Engineer: The target is a DUF123 domain-containing protein from Thermotogae: MNKGSYLLILELEDTVVHTAGSKWELSAGYYVYVGSAMGTLTGRLKRHLESKDTTHWHIDHLRPENNMVAAILIPSGRRIEEQLSNFLSSVAEPVRGFGCSDCNAQSNLYRVDQSVLQKVLVQILNMRREDS

The starting design is an antibody Fv: VH: EVQLQQSGAELVKPGASVKLSCTASGFTVTDYTMHWVKQRPEQGLEWIGRIDIGARELKYDPKFQGKATITADTSSNSAYLQLSSLTSEDTAVYYCSRSESPFPIDYWGQGTLVTVSA VL: DIQMTQSPSSLSASLGGKVTITCKASQDLYNYLAWYQHKPGKGPRLLIHYANTLAPGIPSRFSGSGSGRDYSFSISNLEPEDIATYYCLQDLFLDTFGGGTKLEIK

Computed backbone of the complex, before any changes:
Amino acid sequence: MNKGSYLLILELEDTVVHTAGSKWELSAGYYVYVGSAMGTLTGRLKRHLESKDTTHWHIDHLRPENNMVAAILIPSGRRIEEQLSNFLSSVAEPVRGFGCSDCNAQSNLYRVDQSVLQKVLVQILNMRREDS
Amino acid sequence: EVQLQQSGAELVKPGASVKLSCTASGFTVTDYTMHWVKQRPEQGLEWIGRIDIGARELKYDPKFQGKATITADTSSNSAYLQLSSLTSEDTAVYYCSRSESPFPIDYWGQGTLVTVSA
Amino acid sequence: DIQMTQSPSSLSASLGGKVTITCKASQDLYNYLAWYQHKPGKGPRLLIHYANTLAPGIPSRFSGSGSGRDYSFSISNLEPEDIATYYCLQDLFLDTFGGGTKLEIK
Repeated sequence: MNKGSYLLILELEDTVVHTAGSKWELSAGYYVYVGSAMGTLTGRLKRHLESKDTTHWHIDHLRPENNMVAAILIPSGRRIEEQLSNFLSSVAEPVRGFGCSDCNAQSNLYRVDQSVLQKVLVQILNMRREDS
Repeated sequence: EVQLQQSGAELVKPGASVKLSCTASGFTVTDYTMHWVKQRPEQGLEWIGRIDIGARELKYDPKFQGKATITADTSSNSAYLQLSSLTSEDTAVYYCSRSESPFPIDYWGQGTLVTVSA
Repeated sequence: DIQMTQSPSSLSASLGGKVTITCKASQDLYNYLAWYQHKPGKGPRLLIHYANTLAPGIPSRFSGSGSGRDYSFSISNLEPEDIATYYCLQDLFLDTFGGGTKLEIK
């Protein structure tokens, strides 16, 4: 199944992101971006890995083609990115308002400690079992 | 065999500082998270904070910010808790403990009694 | 901050009986809830982690259950060695102990 949710793990230096409607000041560290691809996971991941001339999505401003440490693809017939974002807000600081405005979560991007990534993996497995 | 050996009891005056130590054997402190936990007489357990040297991460319960300083030393395989500006509310047994993420605390030291008395 | 409410604060039971202790959290813990036994003069001992998983070497007469914000811990077939104070711990974020439950066996 080539659709579902995904996580991108980014390592960022201190940076400032400007969009027409928003500004974020991001401290150096590890970040988790939560996304979904109900078209294709491989197509979406390819887009994140390719160099882009323009910045269309908020995540494009973080240059994932240069800063991605890892990606976790979560094949599923349903989207779980809101559930993942809700969990991440319990264990990490959200970058408020970052990402798609049409989701119910408070952010798609979270600054994380290393220990948080192990808990995220457990939750991915638990959420996948609920899907089956 | 995993052991956490804590330093001996302390009798200290109000306003002073004290530094407690916890030496690990059977494991290396850089591979684990080290915690400190407080228990006042006839009271429950209170988590103070933790240090993960390998990940360079240090966390405190907000109640202990400014009161407690947690450090660790890889050469002595030890963790430390420093308490500053001591008051009678700091009279307690202090436990050193460890965890391996994502698991909770699994081993505890024997505790160190700190008595703050004028 | 995650608040933990443990009940009851004390209880008394007969040898061979069963007791149940509860902890309620102020938010979903996603099963990051552990149970400890604490006897005077010793450090606490881990009994259960991740809500319902027995720690190594812990007998099956100890059990845990629950999810979300509501968790329970039970000891069946009570033995004299079970006299202790029991604590829940949330280890989801910035660890928080419950208030403790003192168990006596009459």

How does it sit?

Analyst: Every structure and binding outcome here is computed, not measured. Numbering is sequential along each chain; antibody residues are marked heavy or light, and the rest are the target's.

The site is mostly helical. Light Tyr30, light Leu92 and light Phe93 together cover Phe87 and Val91. Lys119 lies against light Tyr32 and hydrogen-bonds to the backbones of light Asp91 and light Leu92. Light Tyr50 touches Val122 and hydrogen-bonds to Asn126. Heavy Ser101 hydrogen-bonds to Gln118, while heavy Glu57 and heavy Lys59 meet Asp113 in a loop. This is our first template, the running best against which a mutant is compared.

Engineer: With threonine in place of heavy Ile53 and glycine in place of heavy Ser101, is binding expected to hold, rise or fall?

Analyst: Likely to hold, so the template stays. Neither residue at heavy 53 makes steady contact. Glycine gives up the hydrogen bond to Gln118, which appears dispensable.

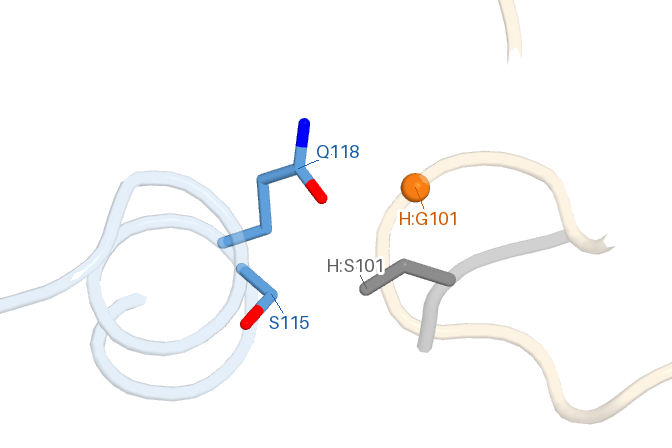
Glycine in place of heavy Ser101 near Ser115 and Gln118, with old side chains gray, new ones orange and target residues blue. Here and below, any dashes link polar atoms that lie close in one sampled model; the text goes by what most predictions agree on, which may be fewer bonds.

Engineer: If we put phenylalanine in place of light Tyr32, does the antibody hold on differently?

Analyst: Yes, it is predicted to hold better, and this becomes the template. The ring now meets Phe87 and Val122 as well as Lys119. Heavy Pro102 also gains Val122 and heavy Ser101 bonds to the Ser115 backbone, though light Tyr50 loses its Asn126 bond. Removing the hydroxyl probably lets the ring settle among nonpolar neighbours.

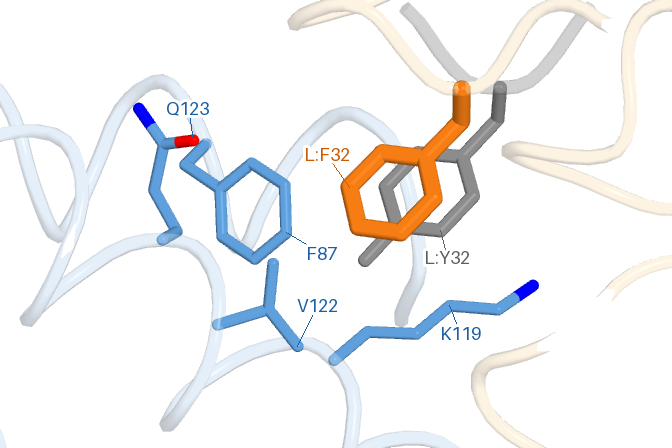
Phenylalanine in place of light Tyr32, near Phe87, Lys119 and Val122.

Engineer: Is binding lost with tyrosine in place of heavy Pro102 and glutamate in place of light Phe32?

Analyst: Yes, predicted binding declines sharply. Both original residues rest against Lys119 and Val122, and the mutant has no reliable placement. Added bulk or buried charge could be responsible.

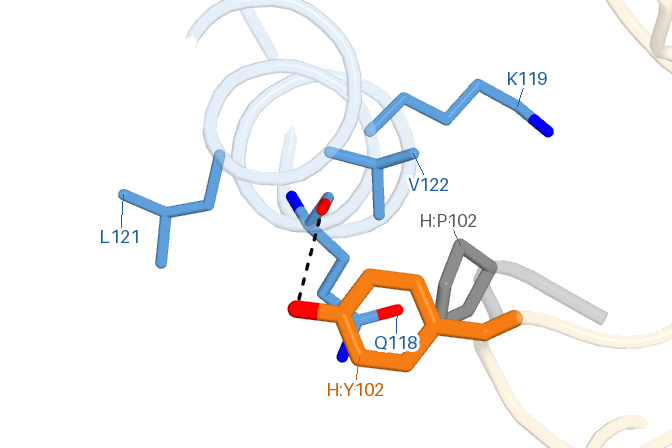
Tyrosine in place of heavy Pro102, near Gln118, Lys119 and Val122.

Engineer: Should tyrosine in place of light Asp91 keep, gain or lose binding?

Analyst: Likely to lose much of it, with the binding position left uncertain. Aspartate bonds to Lys119 through its backbone, which tyrosine also has, so the contacts don't explain this.

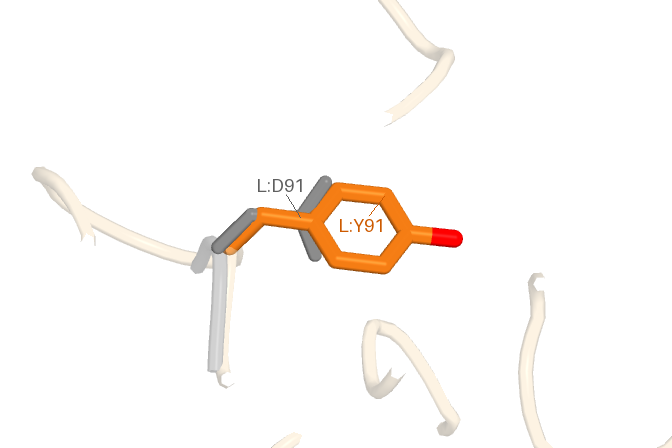
Tyrosine in place of light Asp91, overlaid on the template's pose, with no target residue close enough to draw.

Engineer: Does histidine in place of light Phe93 change the hold?

Analyst: Not really; the prediction is about the same, and phenylalanine stays. Either ring lies against Val91, suggesting some tolerance for polarity here.

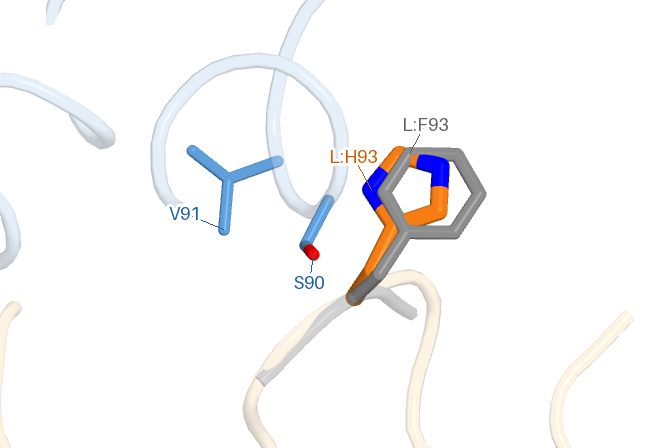
Histidine in place of light Phe93, near Ser90 and Val91.

Engineer: Is binding lost with glutamine in place of heavy Glu57?

Analyst: Yes, modelled binding declines. Glutamine removes a like charge beside Asp113 and still touches it, but the hydrogen bonds to Ser115 and the Gln114 backbone vanish, as does heavy Lys59's salt bridge to Asp113. That network seems to outweigh the repulsion.

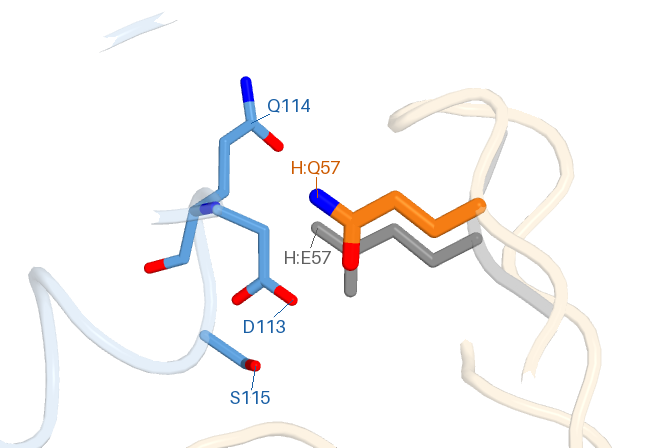
Glutamine in place of heavy Glu57, near Asp113, Gln114 and Ser115.

Engineer: What is expected from valine in place of heavy Ala55?

Analyst: Binding is likely kept, and the template stands. Alanine grazes Gln114; valine makes fuller contact without evident benefit.

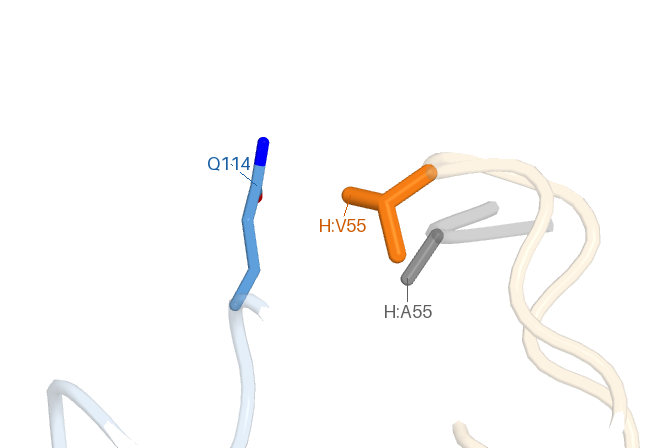
Valine in place of heavy Ala55, near Gln114.

Engineer: If we put tyrosine in place of light Leu92, does the grip change?

Analyst: Yes, the predicted grip is far weaker. Leucine nestles against Phe87 and Val91 while its backbone bonds to Lys119. The mutant has no dependable pose, perhaps because the ring is too large.

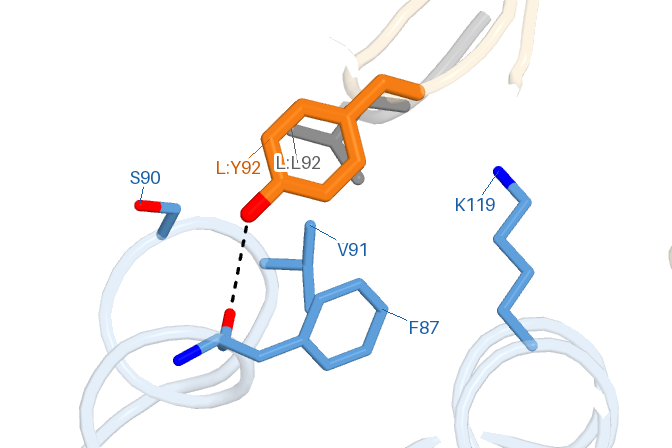
Tyrosine in place of light Leu92, near Phe87, Val91 and Lys119.

Engineer: Is binding lost with aspartate in place of light Phe32?

Analyst: Yes, computed binding drops steeply, and the antibody cannot be placed with confidence. A short, charged side chain is presumably a poor substitute for a ring against Phe87 and Val122, even with Lys119 nearby.

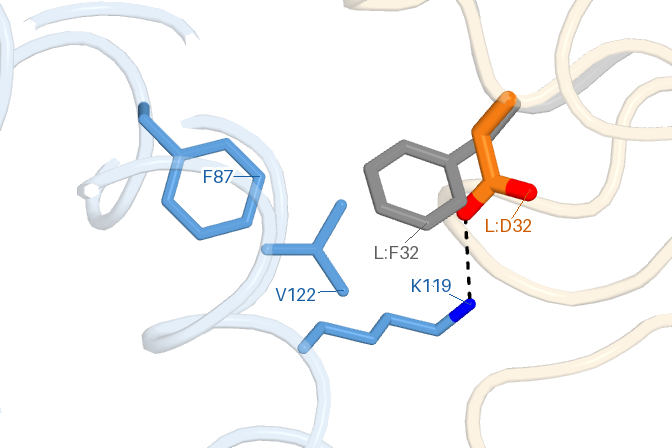
Aspartate in place of light Phe32, near Phe87, Lys119 and Val122.

Engineer: Would aspartate in place of light Leu92 keep, gain or lose binding?

Analyst: Likely to lose a great deal, with no trustworthy pose. Since tyrosine also fares badly, Phe87 and Val91 seem to favor both leucine's size and its nonpolar character.

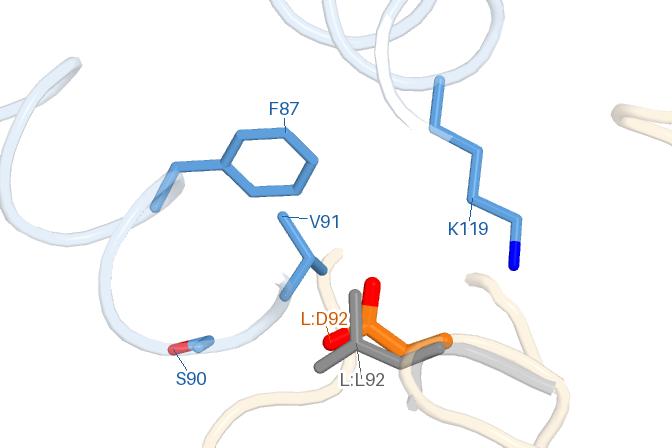
Aspartate in place of light Leu92, overlaid on the template's pose near Phe87, Val91 and Lys119.

Engineer: Does asparagine in place of light Phe32 alter the hold?

Analyst: Yes, it is predicted to loosen. Asparagine hydrogen-bonds to Lys119 but gives up the ring's packing, and light Leu92 loses its own bond to that lysine. New contacts elsewhere, including light Tyr50 with Asn126, apparently don't compensate.

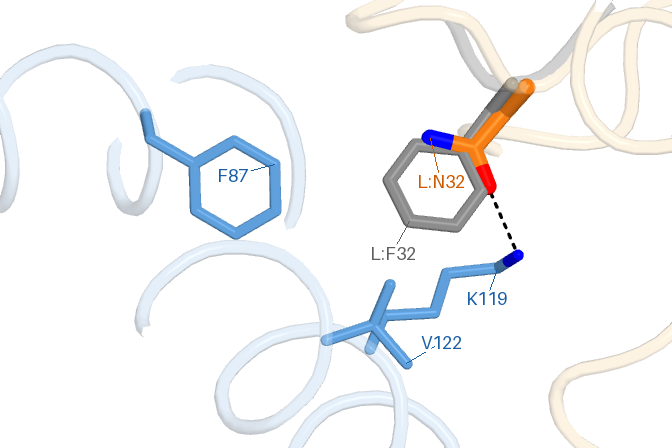
Asparagine in place of light Phe32, near Phe87, Lys119 and Val122.

Engineer: Is binding lost with serine in place of heavy Thr28 and tryptophan in place of heavy Phe103?

Analyst: No, a gain is predicted, and both mutations enter the template. Tryptophan reaches Val122 where phenylalanine has no steady contact, though heavy Ser101 loses its Ser115 bond. Heavy 28 makes no lasting contact either way. The larger ring is a plausible explanation, but neither mutation is tested alone.

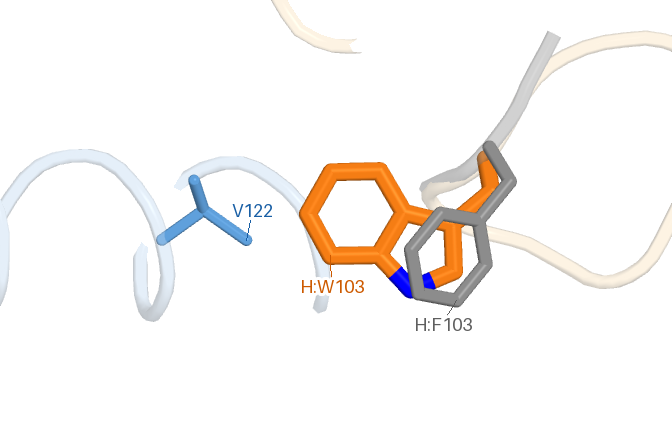
Tryptophan in place of heavy Phe103, near Val122.

Engineer: With aspartate in place of heavy Ser101 and asparagine in place of heavy Pro102, should binding hold, rise or fall?

Analyst: Likely to fall a long way, with no clear placement. Serine bonds to Gln118, and proline lies across Gln118, Lys119 and Val122. Losing proline's rigid, nonpolar ring may matter, but so may the new charge.

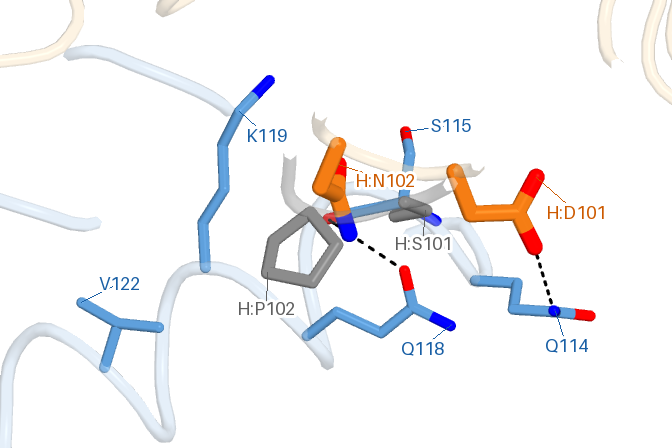
Aspartate in place of heavy Ser101 and asparagine in place of heavy Pro102, near Ser115, Gln118, Lys119 and Val122.

Engineer: If we put glutamine in place of light Phe32, does the antibody hold on differently?

Analyst: Yes, its modelled hold is much weaker. Glutamine keeps none of the ring's steady contacts. Light Tyr50 also trades Val122 for Asn126 and light Phe93 loses Val91, suggesting the disturbance spreads.

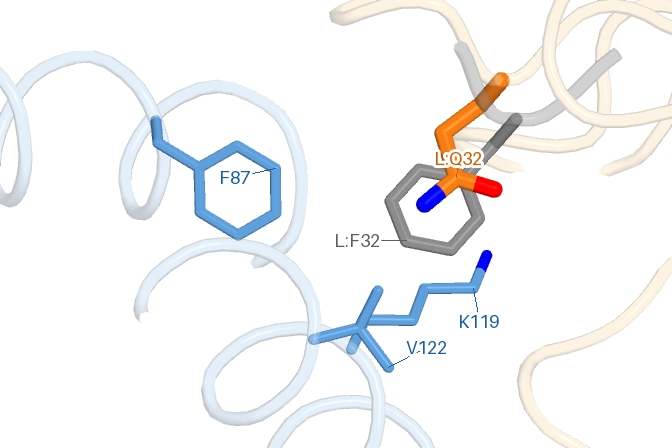
Glutamine in place of light Phe32, near Phe87, Lys119 and Val122.

Engineer: Is binding lost with arginine in place of light Gln27 and asparagine in place of light Tyr50?

Analyst: Yes, it is expected to decline. Arginine rests on Ser90 and bonds to its backbone, where glutamine hardly reaches. But asparagine only brushes Asn126, and both light 50 and heavy Trp103 lose Val122. That lost packing probably outweighs the new bond, though the mutations aren't separated.

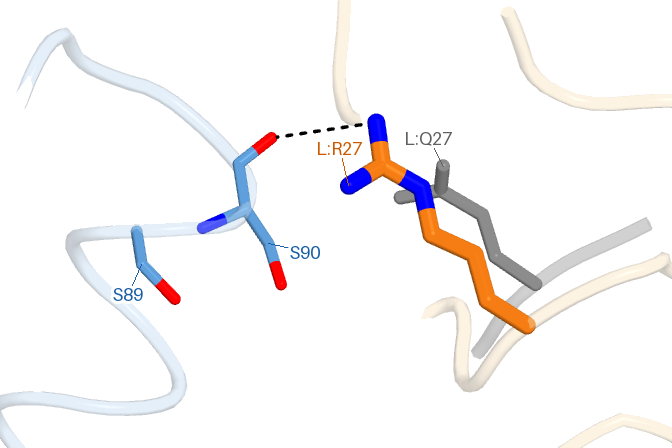
Arginine in place of light Gln27, near Ser89 and Ser90.

Engineer: Should tyrosine in place of light Phe32 keep, gain or lose binding on this template?

Analyst: Likely to lose binding. The ring retains only Lys119, and heavy Pro102 and heavy Trp103 both leave Val122, although light Tyr50 regains its Asn126 bond. Again the hydroxyl seems to disrupt nonpolar packing.

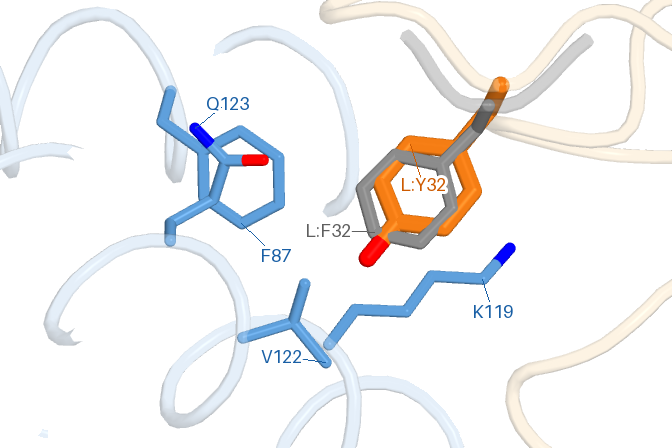
Tyrosine in place of light Phe32, near Phe87, Lys119 and Val122.

Engineer: Does proline in place of light Phe32 change the grip?

Analyst: Yes, it is predicted to weaken greatly, leaving no credible pose. Proline probably cannot span Phe87, Lys119 and Val122, and it may distort the loop.

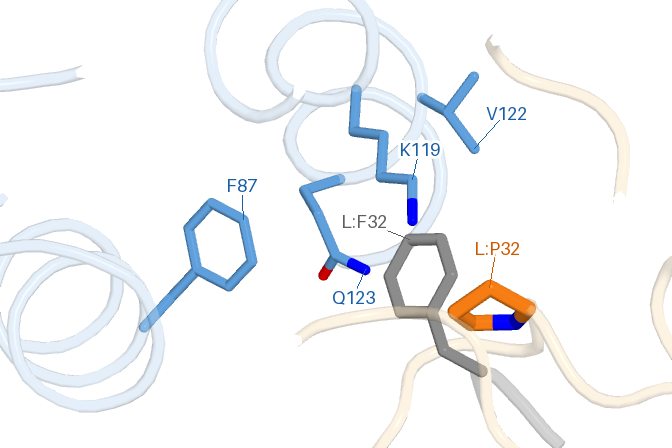
Proline in place of light Phe32, near Phe87, Lys119 and Val122.

Engineer: Which design comes out best?

Analyst: The one with phenylalanine in place of light Tyr32, serine in place of heavy Thr28 and tryptophan in place of heavy Phe103. Its interface is confidently modelled, and its predicted binding is far better than at the start. Its sequence is: VH: EVQLQQSGAELVKPGASVKLSCTASGFSVTDYTMHWVKQRPEQGLEWIGRIDIGARELKYDPKFQGKATITADTSSNSAYLQLSSLTSEDTAVYYCSRSESPWPIDYWGQGTLVTVSA VL: DIQMTQSPSSLSASLGGKVTITCKASQDLYNFLAWYQHKPGKGPRLLIHYANTLAPGIPSRFSGSGSGRDYSFSISNLEPEDIATYYCLQDLFLDTFGGGTKLEIK

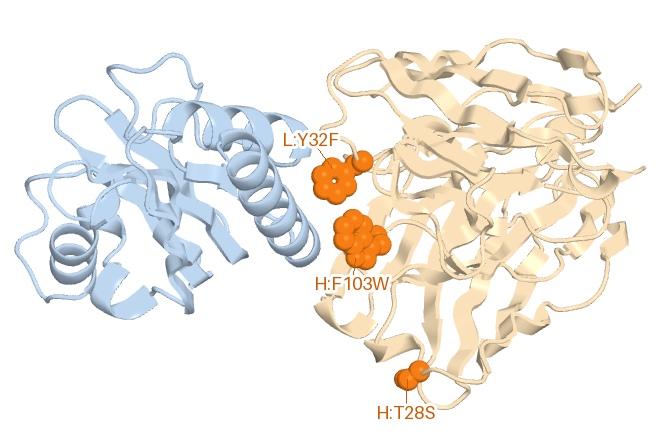
The final complex, with the target pale blue, the antibody pale orange and the changed side chains as orange spheres.

Engineer: What does this target want from a binder?

Analyst: The predictions favor nonpolar cover over Phe87, Val91 and Val122. That means phenylalanine at light 32 and leucine at light 92 and, on evidence from paired mutations only, proline at heavy 102, tryptophan at heavy 103 and tyrosine at light 50. They also favor keeping light Asp91, and the polar network of heavy Glu57 and heavy Lys59 around Asp113. Light 93 tolerates histidine, and heavy 55 valine.

They disfavor polar groups, acids or proline at light 32, a bulky ring or an acid at light 92, and new hydrogen bonds that come at the cost of packing around Val122.